# Designing a minibinder for a basic, histidine-rich surface

How does a small protein grip a surface crowded with positive charge? The site on this target, a DUF2218 domain-containing protein from Alcanivorax, sets arginines, lysines and histidines beside a patch of hydrophobic side chains. A binder has to repay the cost of stripping water from those polar groups while fitting the nonpolar surface nearby.

Target sequence: MFTTSATILTEQGQRLITRLGRHWGHKFDVTLSETELYIPFSATSHSRLTLNEGGLTAQISAAEPERLSTLKQVLTDHLQRFAKDQTLVFPWSD

Starting binder, 88 residues: SIKKQIKEVEKKIDKADKEFTKEFRKAYPGIITKNPFKAFSMMIPPAALYAENLSGFSPEQQKLIKIDQELDKLWNELLDLQEELAAQ

The predicted pose of the binder on its target:
């Protein structure tokens, strides 16, 4: 299992995880709470986005490194597209 | 109006949803599911749903991926319109 995380500095954290959960809820069995979004992309890959004081932390796990790399790109692109008037920085740990 | 635009996007989503279901049943006739989108999403890498070059996939998979890509755009449009309506 390959993992990575990024802590994104933003004041839009709640809005971003809500929008992302609505966006993908028809396709994946997402779980959304006030502070966390869980996205099961497949049997072997998922993401968890958790709110914190400075913004949000995105964690991604996948069984293969190519899938991890792709999911980083997919998640980055969606969150950046949803952000209003802010360029987000994604410091992936891997 | 924003409400009219929402209805038009919802109609396009419904049409694409029905087309996806029809094409999924053609591509995977042995799979019985009430949610072909979730079943298909479990079968392929999520990145394929956003790729421009689909040459590594079968023709049946390419067709399903293209419909899914259209649905991704339509859902994004719907959510934009719903946010605009709420801001009025």
């Amino acid at each position: 299992m390959f993992t990575t995380s990024a802590t994104i500095l933003t004041e839009q954290g709640q809005r971003l995880i809500t929008r992302l959960g609505r966006h993908w809820g028809h396709k994946f069995d997402v779980t959304l709470s006030e502070t966390e979004l869980y996205i099961p992309f497949s049997a072997t890959s998922h993401s968890r986005l958790t709110l914190n004081e400075g913004g949000l932390t995105a964690q991604i796990s996948a069984a293969e490194p190519e899938r991890l790399s792709t999911l980083k790109q997919v998640l980055t692109d969606h969150l950046q597209r949803f952000a209003k008037d802010q360029t987000l920085v994604f410091p992936w740990s891997d | 109006s924003i409400k009219k635009q929402i209805k038009e996007v919802e109609k396009k989503i419904d049409k694409a949803d029905k087309e996806f279901t029809k094409e999924f049943r053609k591509a995977y006739p042995g799979i019985i599911t009430k949610n072909p989108f979730k079943a298909f999403s479990m079968m392929i890498p999520p990145a394929a749903l956003y790729a421009e070059n689909l040459s590594g996939f079968s023709p049946e998979q390419q067709k399903l991926i293209k419909i899914d890509q259209e649905l991704d755009k339509l859902w994004n449009e719907l959510l934009d319109l719903q946010e605009e309506l709420a801001a009025q």

All structures and binding outcomes here come from computation, not experiment. Every edit is to the binder, and each variant is made from and compared with the current lead, initially the starting design. Edits carry forward only when a variant becomes the lead.

## 1. Lys38Trp, Asp72Asn and Asn76Glu

Lys38 forms a salt bridge with target Asp29, Asp72 engages target His23 and Arg81, and Asn76 hydrogen-bonds to target Arg19. The variant is a poorer predicted binder. It cannot be placed reliably on the target. Losing the charge pairs may be responsible, but no single edit can be blamed.

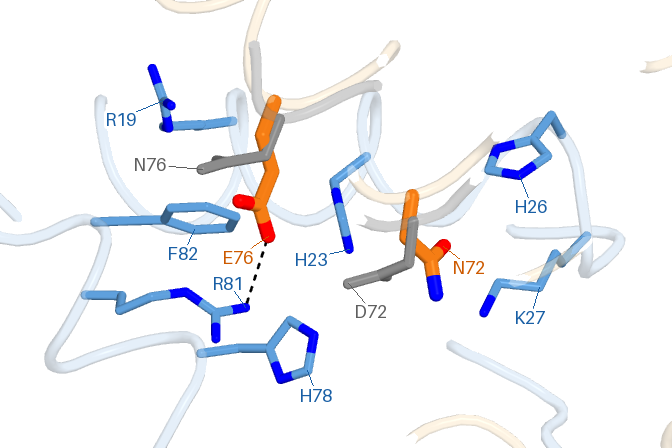
Asp72Asn and Asn76Glu near target Arg19, His23 and Arg81, with old side chains gray, new ones orange and target residues blue. Dashes in these pictures mark polar contacts in a single prediction; the text follows the consensus of the predictions, so the two can differ.

## 2. Asn76Pro

Besides bonding to target Arg19, Asn76 rests against target Arg81 from helix 4. Proline here is predicted to be deleterious. It contacts target His23, Arg81 and Phe82 but gives up the hydrogen bonds, and may also distort the helix.

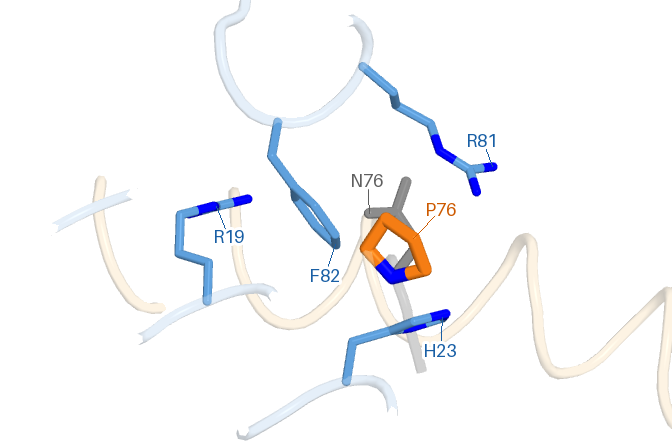
Asn76Pro with target Arg19, His23, Arg81 and Phe82.

## 3. Leu79Trp

Leu79, also in helix 4, lies against target Arg19, Arg22 and His23. The edit is predicted to be neutral. Tryptophan keeps the arginine contacts but leaves His23, while gains and losses elsewhere may cancel.

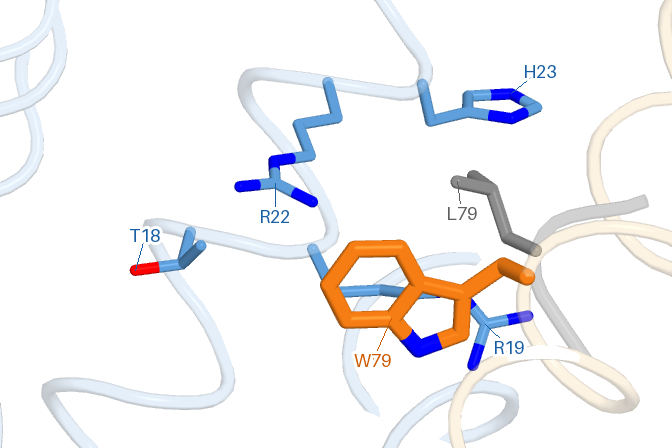
Leu79Trp with target Arg19, Arg22 and His23.

## 4. Ala47Phe, Tyr50Glu and Trp75Asn

In helix 3, Ala47 touches target Thr70, and Tyr50 meets target Val74 and His78; in helix 4, Trp75 covers target His26. Predicted binding is about unchanged, though the binder shifts. Phe47 reaches target Trp24, Phe41, Leu71 and Val74, and Glu50 gains hydrogen bonds and a salt bridge to target Lys27. These may offset the missing tryptophan, since Asn75 only grazes target Arg22.

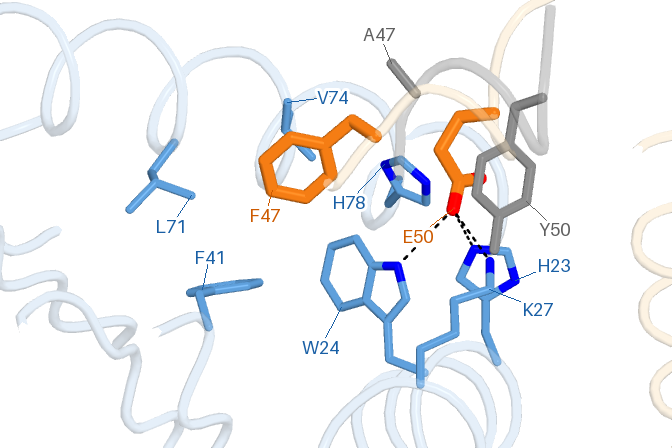
Ala47Phe and Tyr50Glu near target Trp24, Lys27 and Val74, with the old binder superimposed on the new pose.

## 5. Ser41Gly

The binder's Ser41, in helix 2, only brushes target Phe28 and Phe41. Its replacement is predicted to be harmless. Glycine makes no lasting contact, suggesting that serine contributes little here.

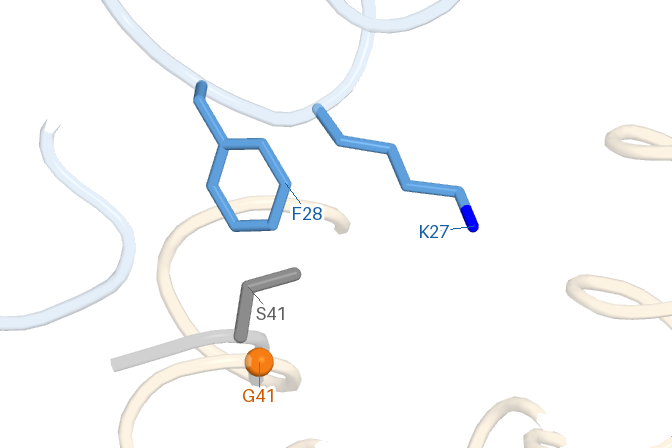
Ser41Gly with target Lys27 and Phe28.

## 6. Leu79Lys

Lysine replaces the leucine lying against target Arg19, Arg22 and His23. This variant is predicted to bind far more weakly, and no dependable pose emerges. Repulsion from the arginines is the likely cause.

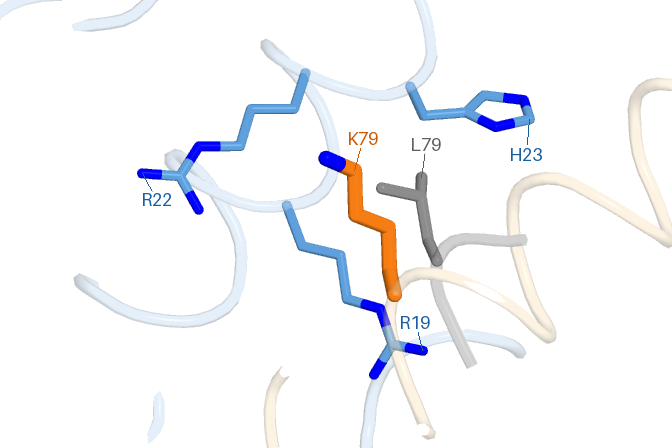
Leu79Lys with target Arg19, Arg22 and His23.

## 7. Leu79Ile

The same leucine, beside target Arg19, Arg22 and His23, becomes its isomer. The edit is predicted to be harmful. Isoleucine keeps those partners, but binder Asn76 loses its backbone hydrogen bond with target Arg19, and binder Glu83 its salt bridge to target Lys84. Branching near the backbone may fit awkwardly here.

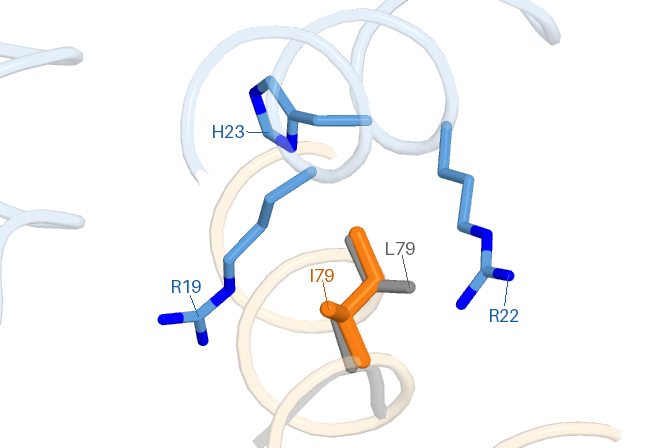
Leu79Ile with target Arg19, Arg22 and His23.

## 8. Pro46Trp

Pro46, in helix 3, sits against target Arg67 and Leu71. The edit makes little predicted difference. Tryptophan contacts target Trp24, Phe41 and Val74 instead, apparently trading one patch of packing for another.

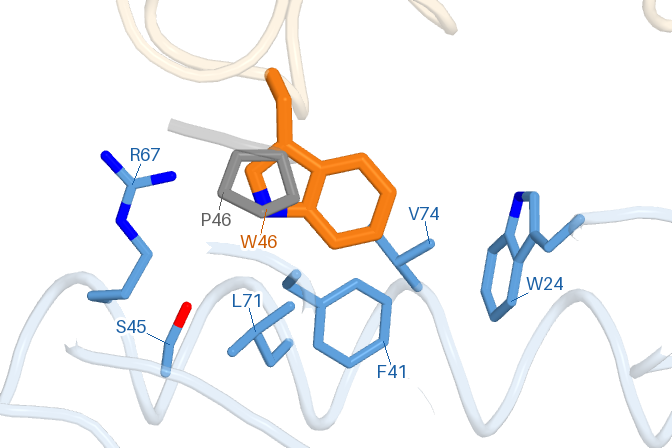
Pro46Trp with target Trp24, Phe41, Arg67, Leu71 and Val74.

## 9. Tyr50Met, Asp72His and Asn76Thr

Tyr50, Asp72 and Asn76 hydrogen-bond to target His78, His23 and Arg19, respectively, and Asp72 also pairs with target Arg81. The combination is a much poorer predicted binder, with no trustworthy pose. Disturbing so much polar bonding probably explains this, though the edits cannot be separated.

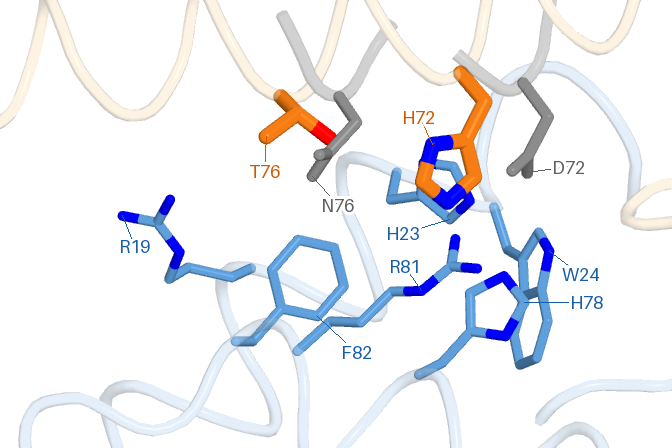
Asp72His and Asn76Thr near target Arg19, His23 and Arg81.

## 10. Pro45Leu

Pro45, in the loop before helix 3, just grazes target Arg67. Leucine is predicted to be neutral. It reaches target Phe28, but that contact seems to add little.

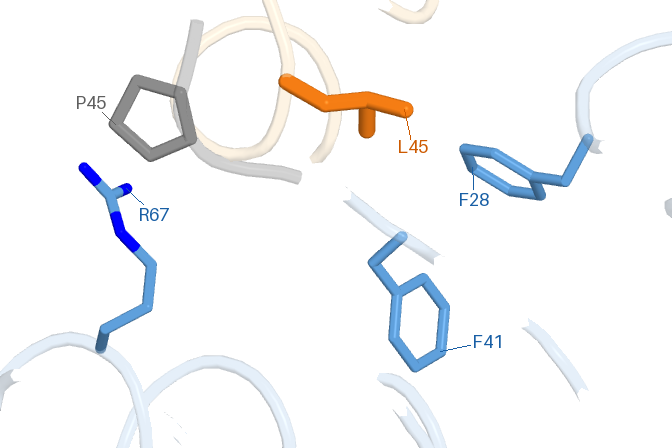
Pro45Leu with target Phe28, Phe41 and Arg67.

## 11. Trp75Asn

Trp75, which covers target His26, now changes alone. The edit is predicted to be strongly deleterious, leaving the binder without a reliable placement. Asparagine presumably cannot replace the broad ring surface. This suggests that the accompanying edits in variant 4 compensate for a real cost in the model.

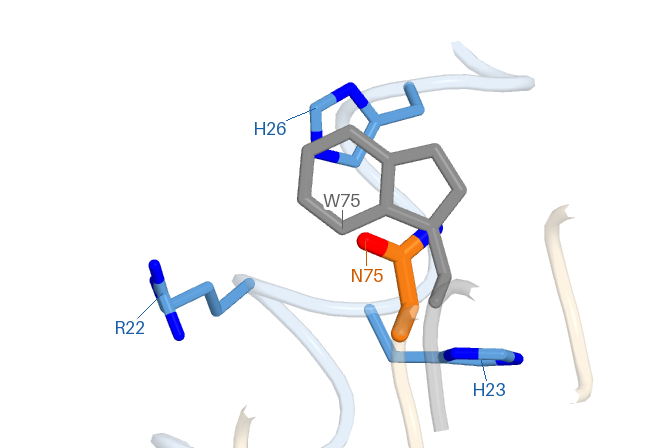
Trp75Asn with target Arg22, His23 and His26.

## 12. Pro45Ala

The loop proline at the edge of target Arg67 becomes alanine. The variant is predicted to bind more tightly and becomes the current lead. Alanine makes the same glancing contact, so the contacts do not explain the gain.

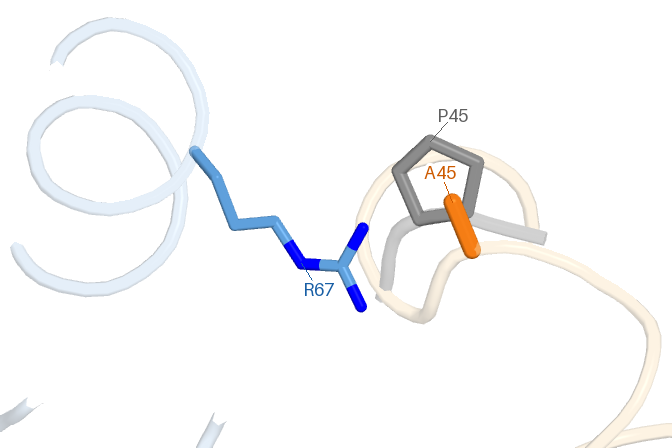
Pro45Ala with target Arg67.

## 13. Gln61Glu, Asn76Asp and Leu79Tyr

Gln61 has no lasting target contact, Asn76 hydrogen-bonds to target Arg19, and Leu79 lies against target Arg19, Arg22 and His23. Together the edits are predicted to be beneficial, and all join Ala45 in the current lead.

Asp76 forms salt bridges with target Arg19 and Arg81. Tyr79 keeps the arginine packing and hydrogen-bonds to target His26, while Glu61 stays clear of the target. Both charge pairing and the new hydrogen bond plausibly help, but no edit is tested alone.

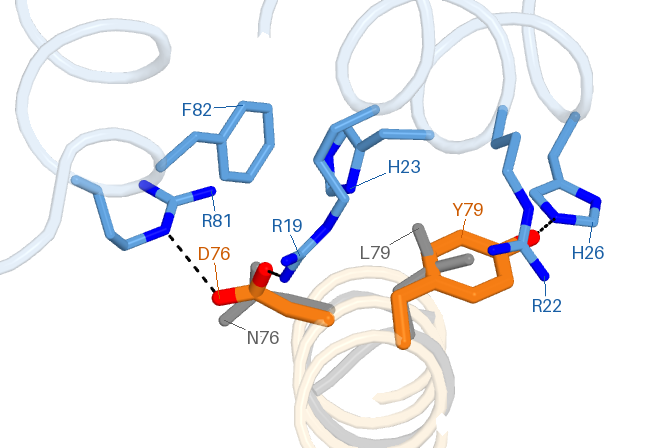
Asn76Asp and Leu79Tyr with target Arg19, Arg22, His26 and Arg81.

## 14. Asp72Ile

In the current lead, Asp72 hydrogen-bonds to target His23 and forms a salt bridge with target Lys27. Isoleucine is predicted to be very harmful. It touches both but can make neither bond, probably leaving their polar groups unsatisfied. Binder Asp76 and Asp80 also lose salt bridges to target Arg19 and Lys84, respectively.

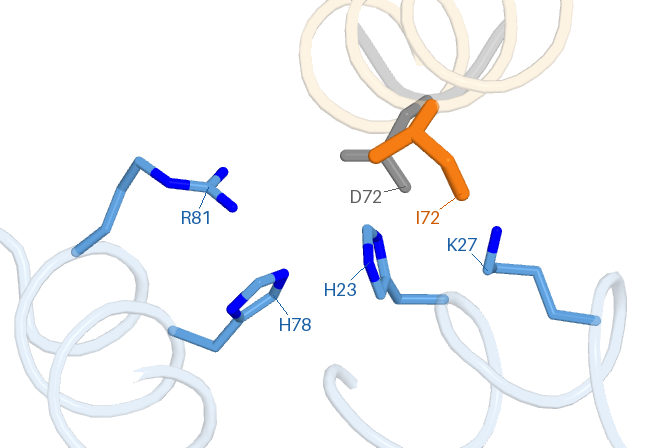
Asp72Ile with target His23 and Lys27.

## 15. Leu49Phe

Leu49, in helix 3, lightly touches target Lys27. The variant is a poorer predicted binder. Phenylalanine's contact is just as faint, leaving the cause unclear.

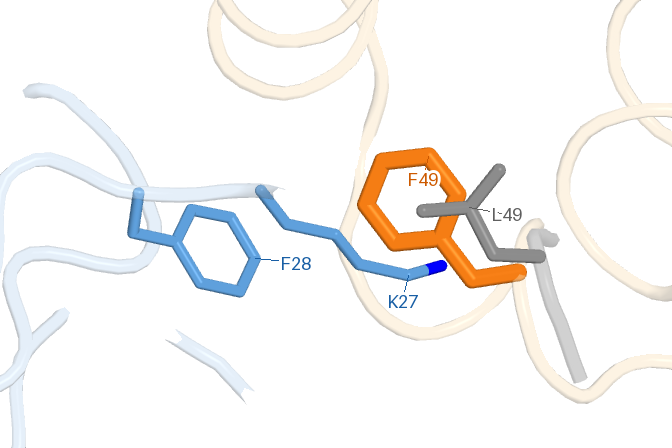
Leu49Phe with target Lys27 and Phe28.

## 16. Asp72Phe

An aromatic ring replaces the carboxylate that bonds to target His23 and Lys27. Binding is predicted to be much weaker. Phe72 presses against both and against target Trp24, but extra packing apparently cannot substitute for the charge.

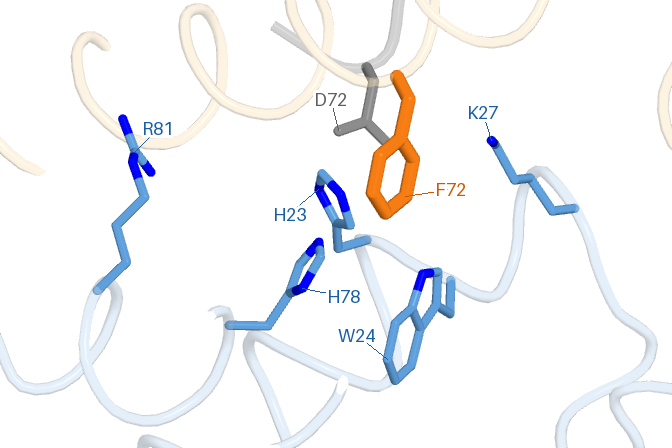
Asp72Phe with target His23, Trp24 and Lys27.

## 17. Phe37Arg

Phe37, in helix 2, rests on target His26. The edit is predicted to be helpful and enters the current lead. Arg37 lies against target Lys27 despite their like charges, so its own contacts hardly explain the result. The benefit may be indirect: binder Pro46, Asp76 and Glu83 gain contacts with target Arg67, Phe82 and Lys84, respectively, although other contacts disappear.

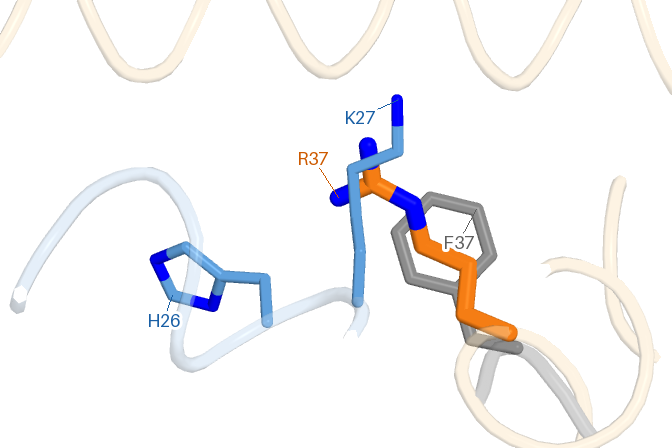
Phe37Arg with target His26 and Lys27.

## 18. Leu49Phe, Asp68Asn and Asp72Tyr

Leu49 skims target Lys27 and Phe28, while Asp68 and Asp72 both form salt bridges with that lysine. The variant is predicted to bind far more weakly. Phe49 and Tyr72 lie against Lys27 and Asn68 scarcely reaches it, so the lysine loses its acidic partners. That is a likely cause, though Leu49Phe is also predicted to be harmful alone.

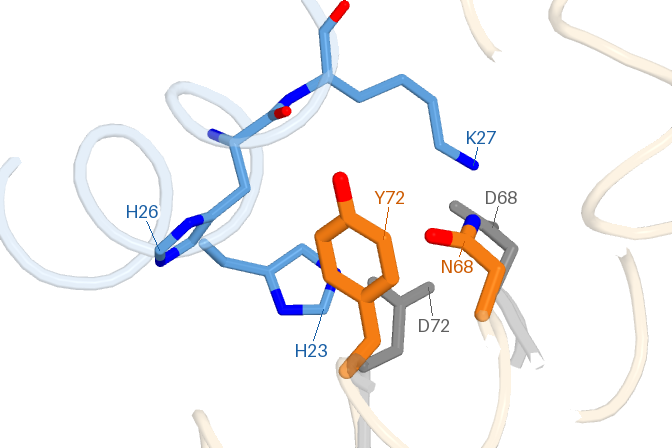
Asp68Asn and Asp72Tyr with target His23, His26 and Lys27.

## 19. Lys38Ser

Lys38 runs along target His26, Lys27 and Phe28 to pair with target Asp29. Shortening it is predicted to be deleterious. Serine touches Lys27 and hydrogen-bonds to its backbone, which seems too little to replace the salt bridge and broader packing.

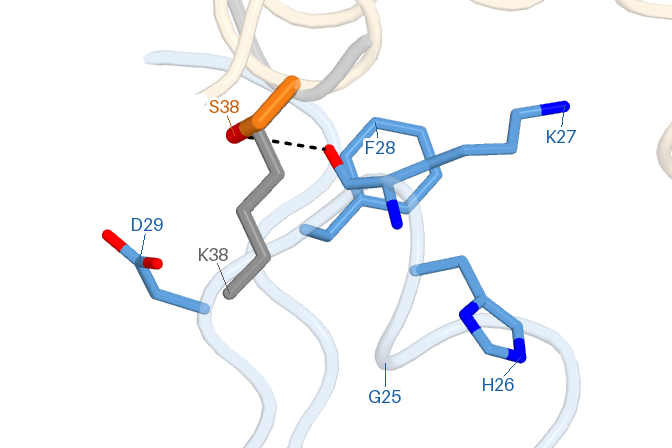
Lys38Ser with target His26, Lys27, Phe28 and Asp29.

## What the predictions favor

The best design is variant 17, carrying Phe37Arg, Pro45Ala, Gln61Glu, Asn76Asp and Leu79Tyr. It is predicted to bind far more tightly than the start, with a confidently modelled interface.

Final sequence: SIKKQIKEVEKKIDKADKEFTKEFRKAYPGIITKNPRKAFSMMIAPAALYAENLSGFSPEEQKLIKIDQELDKLWDELYDLQEELAAQ

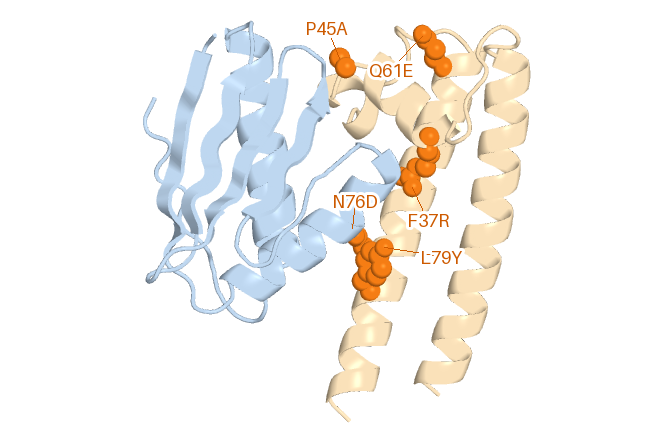
The final complex, with the target pale blue, the binder pale orange and side chains that differ from the start as orange spheres.

The predictions favor an acidic face on the binder's helix 4. Asp68 and Asp72 pair with target Lys27, Asp76 with target Arg81, Asp80 with target Arg19, and Glu83 with target Arg15, Arg19 and Lys84. Asp72 has the clearest support, whereas positions 80 and 83 are never varied.

Among these acids, the models favor the binder's Trp75 over target His26 and accommodate leucine, tryptophan or tyrosine at 79 against the target's arginines. The binder's Lys38 supplies a long, positive partner for target Asp29, while Pro46 and Tyr50 cover the patch around target Leu71 and Val74. Alanine at binder position 45 and arginine at 37 are favored for less evident reasons.

The binder edits to avoid, by these predictions, are hydrophobic replacements at 72, proline at 76, lysine or isoleucine at 79, phenylalanine at 49, serine at 38 and uncompensated loss of Trp75. Added hydrophobic bulk alone brings no predicted gain in these variants; matching the target's charges while preserving the existing packing looks more promising.